Scientist: The target is an ankyrin repeat domain-containing protein from Paenibacillus.

Target sequence: MCWGWTALHQAVDLSIDGTLQTGGSPGEEPVDILEYLLDRGADVHITDSKGSSPIDVAMSYKSEKIVQFLQEYRPVQPD

Starting antibody Fv, numbered sequentially along each chain: VH: QVQLQQSGPDVVRPGVSVKISCKGSGYNFTDHYMHWVKQSHAKSLEWIGVIVPKNDRKKYNQKFKGKAAITVDKSSSTAYLELARLTSEDSAIYYCASGDYGPSFEYWGQGTSVTVSS VL: DIVLTQSPATLSVTPGDSVSLSCRASQTIYNYLHWYQQKSHESPRLLIKYASTLLSGIPSRFSGSGSGTDFTLSINSVETEDFGMYFCQQDYEYPYTFGAGTKLELK

The predicted pose of the binder on its target:
Amino acid sequence: MCWGWTALHQAVDLSIDGTLQTGGSPGEEPVDILEYLLDRGADVHITDSKGSSPIDVAMSYKSEKIVQFLQEYRPVQPD
Amino acid sequence: QVQLQQSGPDVVRPGVSVKISCKGSGYNFTDHYMHWVKQSHAKSLEWIGVIVPKNDRKKYNQKFKGKAAITVDKSSSTAYLELARLTSEDSAIYYCASGDYGPSFEYWGQGTSVTVSS
Amino acid sequence: DIVLTQSPATLSVTPGDSVSLSCRASQTIYNYLHWYQQKSHESPRLLIKYASTLLSGIPSRFSGSGSGTDFTLSINSVETEDFGMYFCQQDYEYPYTFGAGTKLELK
């Protein structure tokens, strides 16, 4: 875990890097853990010790899918 | 070709309710959120609320709680907006609107005019 | 609720003019700002999402800029088909809100 990373930073990194390490292609990055964390109030804008947000981590990997998902996903809670 | 087709205009008396439909076609209805928007003047737009068809979760603008009820019928790919106890302030054009997960509304219904006449 | 303040209320222009429409948010909304065009008797049409992303099929004379609280829609060389209402809208937090609009009209 990089210094100052939230669970969402780590999940983004694992989703993208895990796909690359297993020979997966762009667009195959899983979002299920990201969705889980976002549904529970994770903040896509919280920055780490270097000023990088979870979206910035996805951009550094050039993952269009994860950048779009983090930007666009809006959880809808009961009540 | 994505299309949101709304029910026709309603002219109703104060105190009754109206139910507006919005049928989605040309896409996977359950993969996208459905929103409702009120335009009470040619230039005044208000977000009413959202429904997630996949799990029936809803969120309302507090201003419309007790006035609006949003539902879906997944088998017919149709969303509904019910407006209760109508007054003249409810006279407006009502739109359904859809985007992916967020409310950057790429697709809009044609609008349904509701006129509350005393 | 986040208030979006659009200015000016009306822009009267001649085709070929370049214009800028302002939308200001009452608090930071990062880039969660969208722009719509609405012509008379039509539904709104999404032009730009997330401050600067031009939708497919929208003419390149339209562009968006800004982040945080100050946002601009620019139209380079207005065409007659561009006259109508322009609304900004935020989706940063509930309830989602719209600006009151800017009317772009023939001078």
């Amino acid at each position: 875990m990089c210094w100052g990373w939230t669970a969402l930073h780590q999940a983004v990194d694992l989703s993208i890097d895990g796909t690359l390490q297993t020979g997966g292609s762009p667009g195959e990055e899983p979002v299920d853990i990201l969705e889980y964390l976002l549904d529970r109030g994770a903040d896509v804008h919280i920055t780490d010790s270097k000023g990088s947000s979870p979206i910035d981590v996805a951009m550094s990997y050039k993952s269009e899918k994860i950048v779009q998902f983090l930007q666009e996903y809006r959880p809808v809670q009961p009540d | 070709q994505v299309q949101l087709q709304q029910s026709g205009p309603d002219v109703v008396r104060p105190g009754v309710s109206v139910k507006i439909s919005c049928k989605g076609s040309g896409y996977n209805f359950t993969d996208h959120y459905m929103h409702w928007v009120k335009q009470s003047h040619a230039k005044s737009l208000e977000w009413i609320g959202v429904i997630v068809p996949k799990n029936d979760r809803k969120k309302y603008n507090q201003k419309f709680k007790g006035k609006a009820a949003i539902t879906v019928d997944k088998s017919s790919s149709t969303a509904y907006l019910e407006l209760a106890r109508l007054t003249s302030e409810d006279s407006a054009i009502y739109y359904c609107a859809s985007g992916d997960y967020g409310p950057s509304f790429e697709y809009w219904g044609q609008g349904t005019s509701v006129t509350v006449s005393s | 609720d986040i208030v979006l303040t659009q200015s000016p209320a009306t822009l009267s222009v001649t085709p070929g003019d370049s214009v800028s429409l302002s939308c200001r948010a009452s608090q930071t909304i990062y880039n969660y700002l969208h722009w719509y065009q609405q012509k008379s008797h039509e539904s709104p049409r999404l032009l730009i999402k997330y401050a600067s992303t031009l939708l497919s099929g929208i003419p390149s004379r339209f562009s968006g800029s800004g982040s945080g609280t100050d946002f601009t829609l620019s139209i380079n060389s207005v065409e007659t088909e561009d006259f109508g209402m322009y609304f900004c809208q935020q989706d940063y937090e509930y309830p989602y809100t719209f600006g009151a609009g800017t009317k772009l009209e023939l001078k």

Colleague: All structures and effects here come from computation rather than experiment.

Scientist: The first trial is H:G102→F + L:Y30→F, where H: and L: mark the antibody's heavy and light chains and unprefixed residues are the target's. The glycine makes a backbone hydrogen bond with E72, and the tyrosine rests against H45. What happens?

Colleague: Predicted binding is much weaker, so the starting design stays the incumbent. No reliable pose emerges to show which mutation matters.

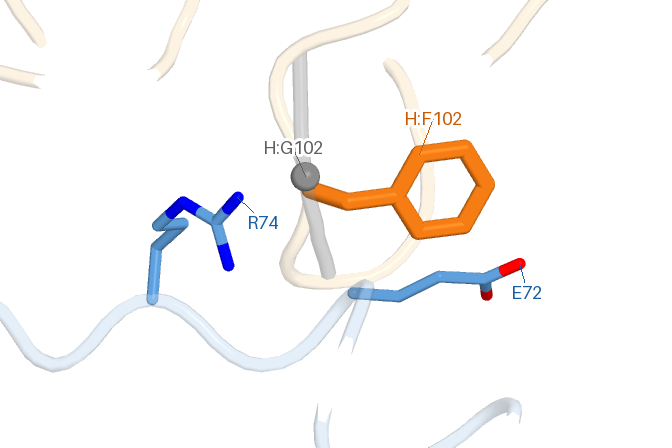
H:G102→F near E72 and R74, with the old side chain gray, the new one orange and target residues blue. In every panel, a dashed line is a polar contact in that particular model; a bond that most other predictions lack is treated as absent in the text.

Scientist: What about H:K58→L + H:G102→N? The lysine only grazes V76 and Q77, and the glycine has its bond to E72.

Colleague: This is expected to be a weaker binder and is set aside. Its placement on the target is too uncertain to explain why.

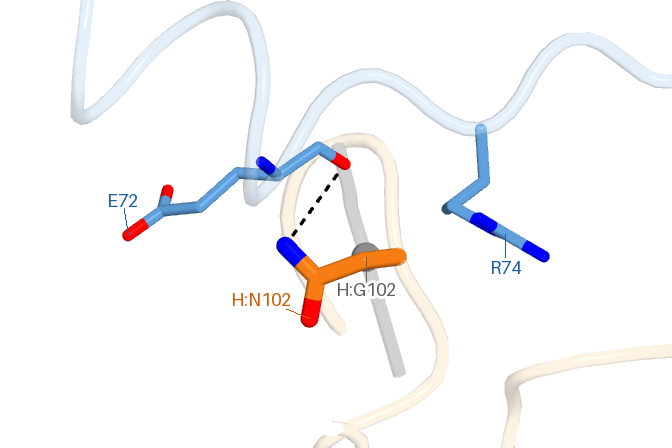
H:G102→N near E72 and R74.

Scientist: Next is H:D100→F + H:Y101→E, in CDR-H3. The aspartate lies near the similarly charged E72, and the tyrosine contacts F69 and Y73.

Colleague: Predicted affinity rises, making this the incumbent. H:F100 finds no lasting contact and H:E101 just brushes Q68 and E72. H:P103 now lies against E72 and R74, while the H:G102 backbone bond disappears. Relief of repulsion at position 100 may contribute, though the pair adds an acid next door.

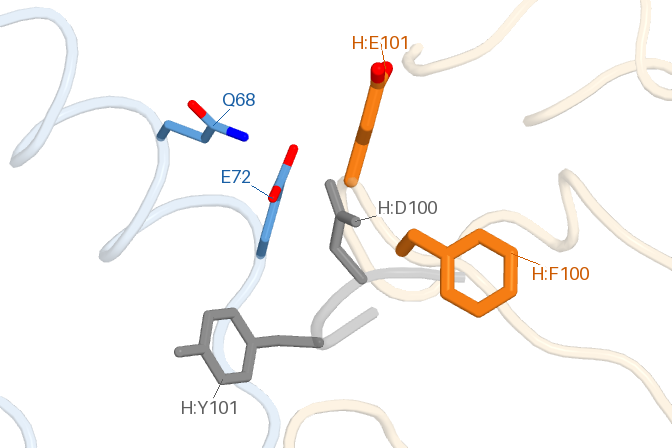
H:D100→F and H:Y101→E with Q68 and E72, the old binder overlaid on the new pose.

Scientist: And H:K59→Y + H:G102→N? The old residues lightly touch V76 and E72, respectively.

Colleague: The pair is predicted to be very damaging, and the incumbent stands. The tyrosine hardly reaches V76, and the asparagine settles against E72. Neither contact accounts for the drop.

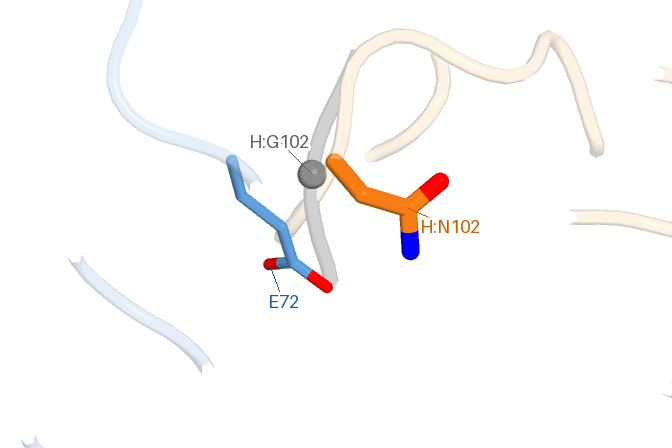
H:G102→N beside E72.

Scientist: Consider H:E101→Y + H:P103→Y. The glutamate skims Q68 and E72, and the proline leans on E72 and R74.

Colleague: Predicted binding is stronger, and both mutations carry forward. H:Y101 lies against V31, F69 and Y73 and forms a backbone hydrogen bond with R74. H:Y103 rests on R74 and hydrogen-bonds to the P75 backbone. The pose shifts: L:Y30 and L:Y32 leave H45, while salt bridges join H:D31 to K65 and H:K54 to D32 and E35. An aromatic ring probably suits that hydrophobic patch better than an acid, but the two tyrosines' contributions cannot be separated.

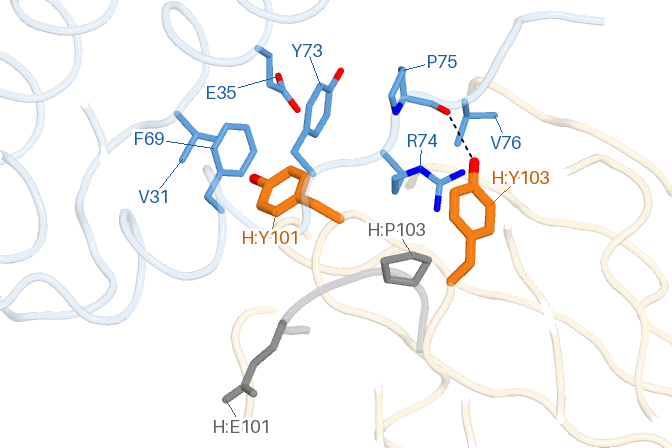
H:E101→Y and H:P103→Y with V31, F69, Y73, R74 and P75, the old binder overlaid on the new pose.

Scientist: How does H:Y103→M + L:Y50→R fare? The heavy-chain tyrosine engages R74 and the P75 backbone, and the light-chain one contacts E72.

Colleague: Predicted affinity falls sharply, so both tyrosines stay. Methionine still meets R74 but cannot make the bond to P75, and H:Y60 loses a backbone bond to D79. L:R50 gains a salt bridge with E72 and L:Y32 a hydrogen bond to R74, but these apparently cannot make up for the losses.

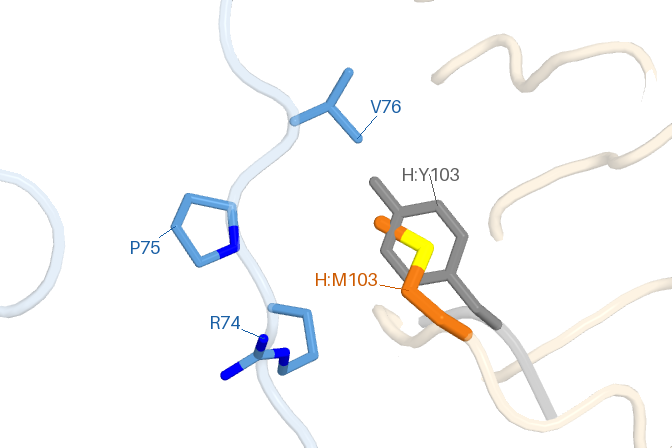
H:Y103→M near R74, P75 and V76.

Scientist: Take H:Y33→H + H:F100→G. The tyrosine, in CDR-H1, hydrogen-bonds to the R74 backbone and touches R74 and V76. The phenylalanine now sits against K65, Q68 and F69.

Colleague: This is expected to be a far weaker binder and is dropped. There is no trustworthy pose, though shrinking both aromatics plausibly costs much of their packing.

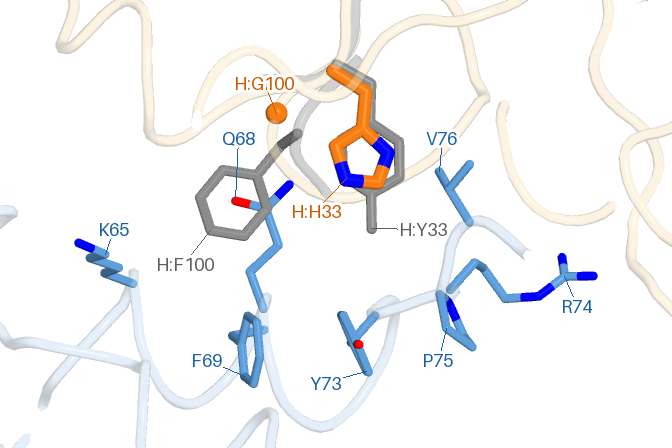
H:Y33→H and H:F100→G overlaid on the earlier pose, near K65, Q68, F69, R74 and V76.

Scientist: What of H:K54→R + H:F100→M? The lysine, in CDR-H2, pairs with D32 and E35, and the phenylalanine covers K65, Q68 and F69.

Colleague: Together they are predicted to be very harmful, leaving the incumbent unchanged. The complex is too uncertain to interpret, but preserving charge and hydrophobicity appears insufficient, so shape may matter at one site or both.

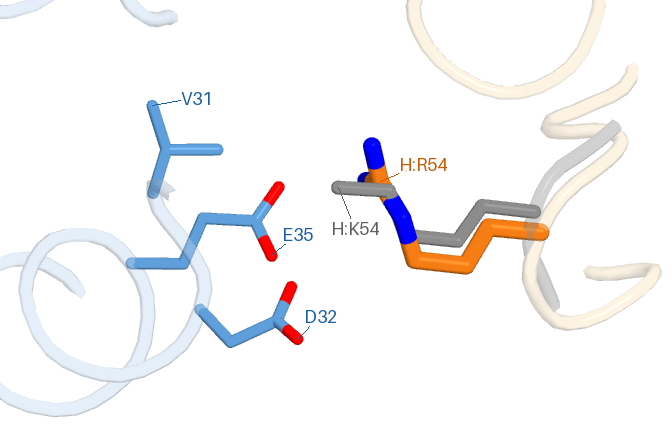
H:K54→R overlaid on the earlier pose, near V31, D32 and E35.

Scientist: H:K58→L + H:G102→N comes up again, on the present incumbent. The lysine skirts V76 through D79, and the glycine grazes R74.

Colleague: Here the pair is predicted to be advantageous and becomes the incumbent. H:L58 stays peripheral, while H:N102 hydrogen-bonds to E72. The remodelled loop may now position the amide to meet that carboxylate, although neither mutation is tested alone. The same pair lowers predicted affinity in the starting design, so context matters.

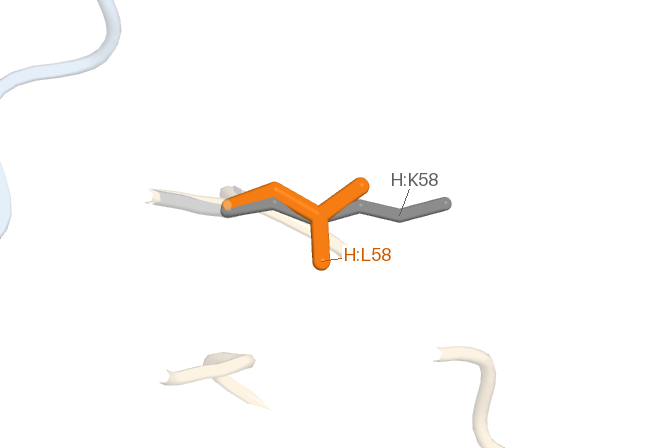
H:K58→L, with no target residue close enough to be drawn.

Scientist: Then H:K59→Y + H:Y103→N? The lysine now bonds to the Q77 backbone and forms a salt bridge with D79, while the tyrosine lies on R74.

Colleague: Predicted binding is far weaker, and neither is kept. H:Y59 merely rests against D79, and H:N103 scarcely touches E72. H:N102 meets R74 and the light chain returns to H45, but the H:D31–K65 and H:K54–D32 salt bridges go, as does H:F100's contact with K65. Losing the charge, the ring or both probably unsettles the wider interface.

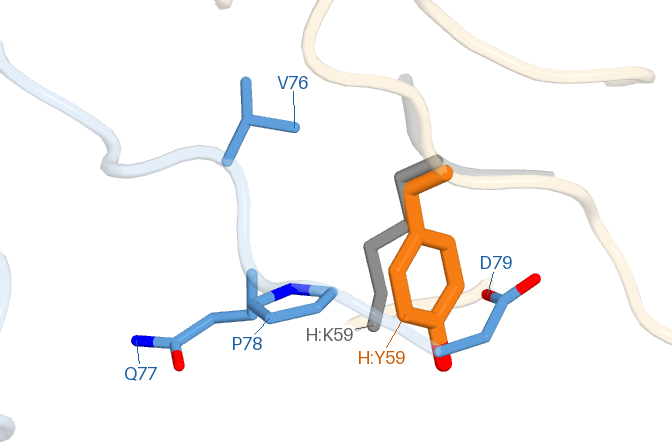
H:K59→Y near V76 through D79, the old binder overlaid on the new pose.

Scientist: And H:K59→Y + L:L55→E? The lysine holds Q77 and D79, while the leucine has no consistent target contact.

Colleague: Predicted affinity drops steeply, with no dependable pose, and the incumbent remains. Every pair containing H:K59→Y fares badly, which casts suspicion on that mutation without isolating it.

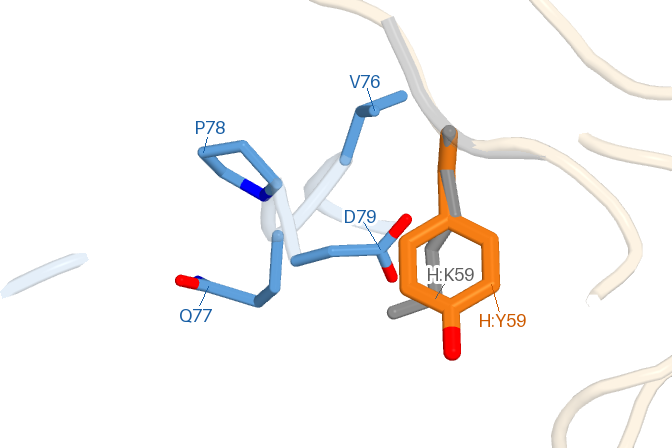
H:K59→Y overlaid on the earlier pose, near V76 through D79.

Scientist: Next comes H:Y101→G + H:Y103→H. The first tyrosine contacts V31, F69, Y73 and the R74 backbone, and the second lies along R74.

Colleague: The result is expected to be a much weaker binder and is discarded. Histidine keeps the R74 contact, but glycine only brushes E72. The pose shifts, restoring light-chain contacts with H45 and breaking the salt bridges of H:D31 and H:K54. This suggests that the ring at 101 helps anchor the incumbent's orientation.

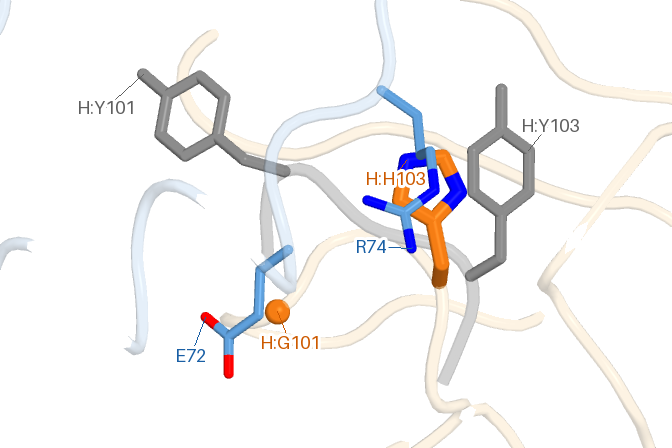
H:Y101→G and H:Y103→H with E72 and R74, the old binder overlaid on the new pose.

Scientist: What about H:D31→N + H:Y33→R? The aspartate pairs with K65, and the tyrosine engages V76 and the R74 backbone.

Colleague: They are predicted to be highly damaging and are not adopted. Without a credible pose, I can only infer that neutralizing the acid costs its salt bridge, or that arginine fits poorly near the positive R74.

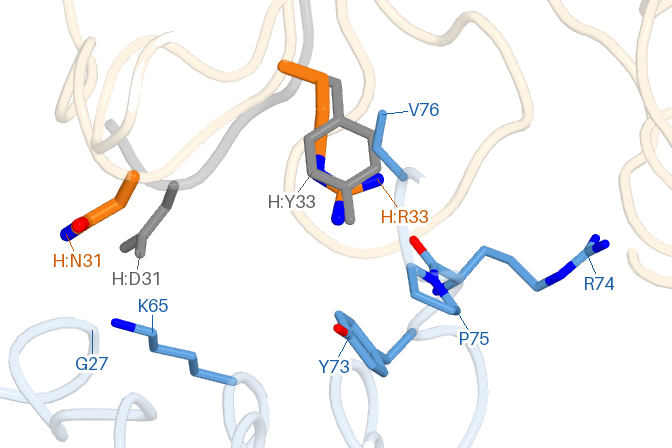
H:D31→N and H:Y33→R overlaid on the earlier pose, near K65, Y73, R74 and V76.

Scientist: How about H:F100→T + L:Y32→N? The phenylalanine contacts K65, Q68 and F69, and the tyrosine flanks R74.

Colleague: Predicted binding weakens greatly, so the incumbent holds. Threonine makes no stable contact, and the H:D31–K65 and H:K54–D32 salt bridges vanish. New hydrogen bonds link L:N32 to R74, H:R57 to the V76 backbone and H:N102 to the E72 backbone, yet they seem a poor substitute for the lost rings and charge pairs.

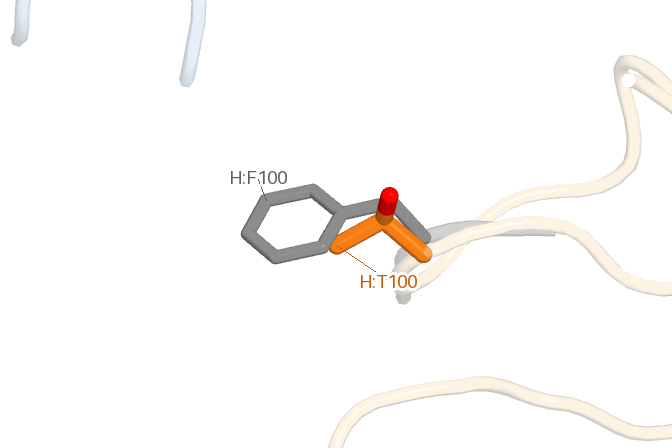
H:F100→T with the old binder overlaid on the new pose, and no target residue close enough to be drawn.

Scientist: And H:S104→G + L:Y50→E? The serine barely reaches E72, and the tyrosine presses against it.

Colleague: Predicted affinity falls a long way, and the pair is rejected. No convincing pose forms. An acid beside E72 may be repelled, or glycine may loosen the loop.

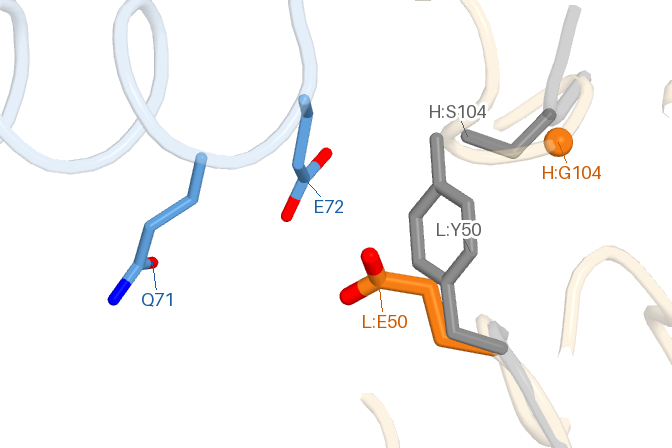
H:S104→G and L:Y50→E overlaid on the earlier pose, near Q71 and E72.

Scientist: Which design is best overall?

Colleague: The incumbent, carrying H:K58→L + H:D100→F + H:G102→N + H:P103→Y, with H:Y101 restored. Its interface is confidently modelled, and its predicted binding is far stronger than the starting design's.

Final sequences: VH: QVQLQQSGPDVVRPGVSVKISCKGSGYNFTDHYMHWVKQSHAKSLEWIGVIVPKNDRLKYNQKFKGKAAITVDKSSSTAYLELARLTSEDSAIYYCASGFYNYSFEYWGQGTSVTVSS VL: DIVLTQSPATLSVTPGDSVSLSCRASQTIYNYLHWYQQKSHESPRLLIKYASTLLSGIPSRFSGSGSGTDFTLSINSVETEDFGMYFCQQDYEYPYTFGAGTKLELK

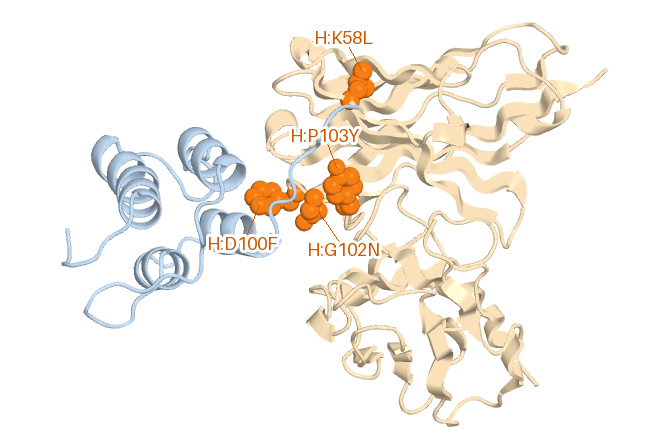
The final complex, with the target pale blue, the binder pale orange and side chains that differ from the start as orange spheres.

Scientist: What does this target want from a binder?

Colleague: The predictions favor aromatic packing surrounded by complementary charges, though paired mutations leave individual contributions uncertain. H:F100 covers K65, Q68 and F69, and H:Y101 covers V31, F69 and Y73. R74 takes rings from H:Y103 and L:Y32, a salt bridge from L:D91 and a backbone bond from H:Y33, which joins H:V50 and H:V52 around V76. E72 suits the amide of H:N102, the charge of L:K49 and the ring of L:Y50. Further out, H:D31 pairs with K65, H:K54 with D32 and E35, and H:K59 and H:K65 with D79.

The predictions disfavor shrinking these aromatics, removing those charges or exchanging ring contacts for isolated polar bonds. They also caution against an acid facing E72, and against assuming that a mutation behaves alike in every background.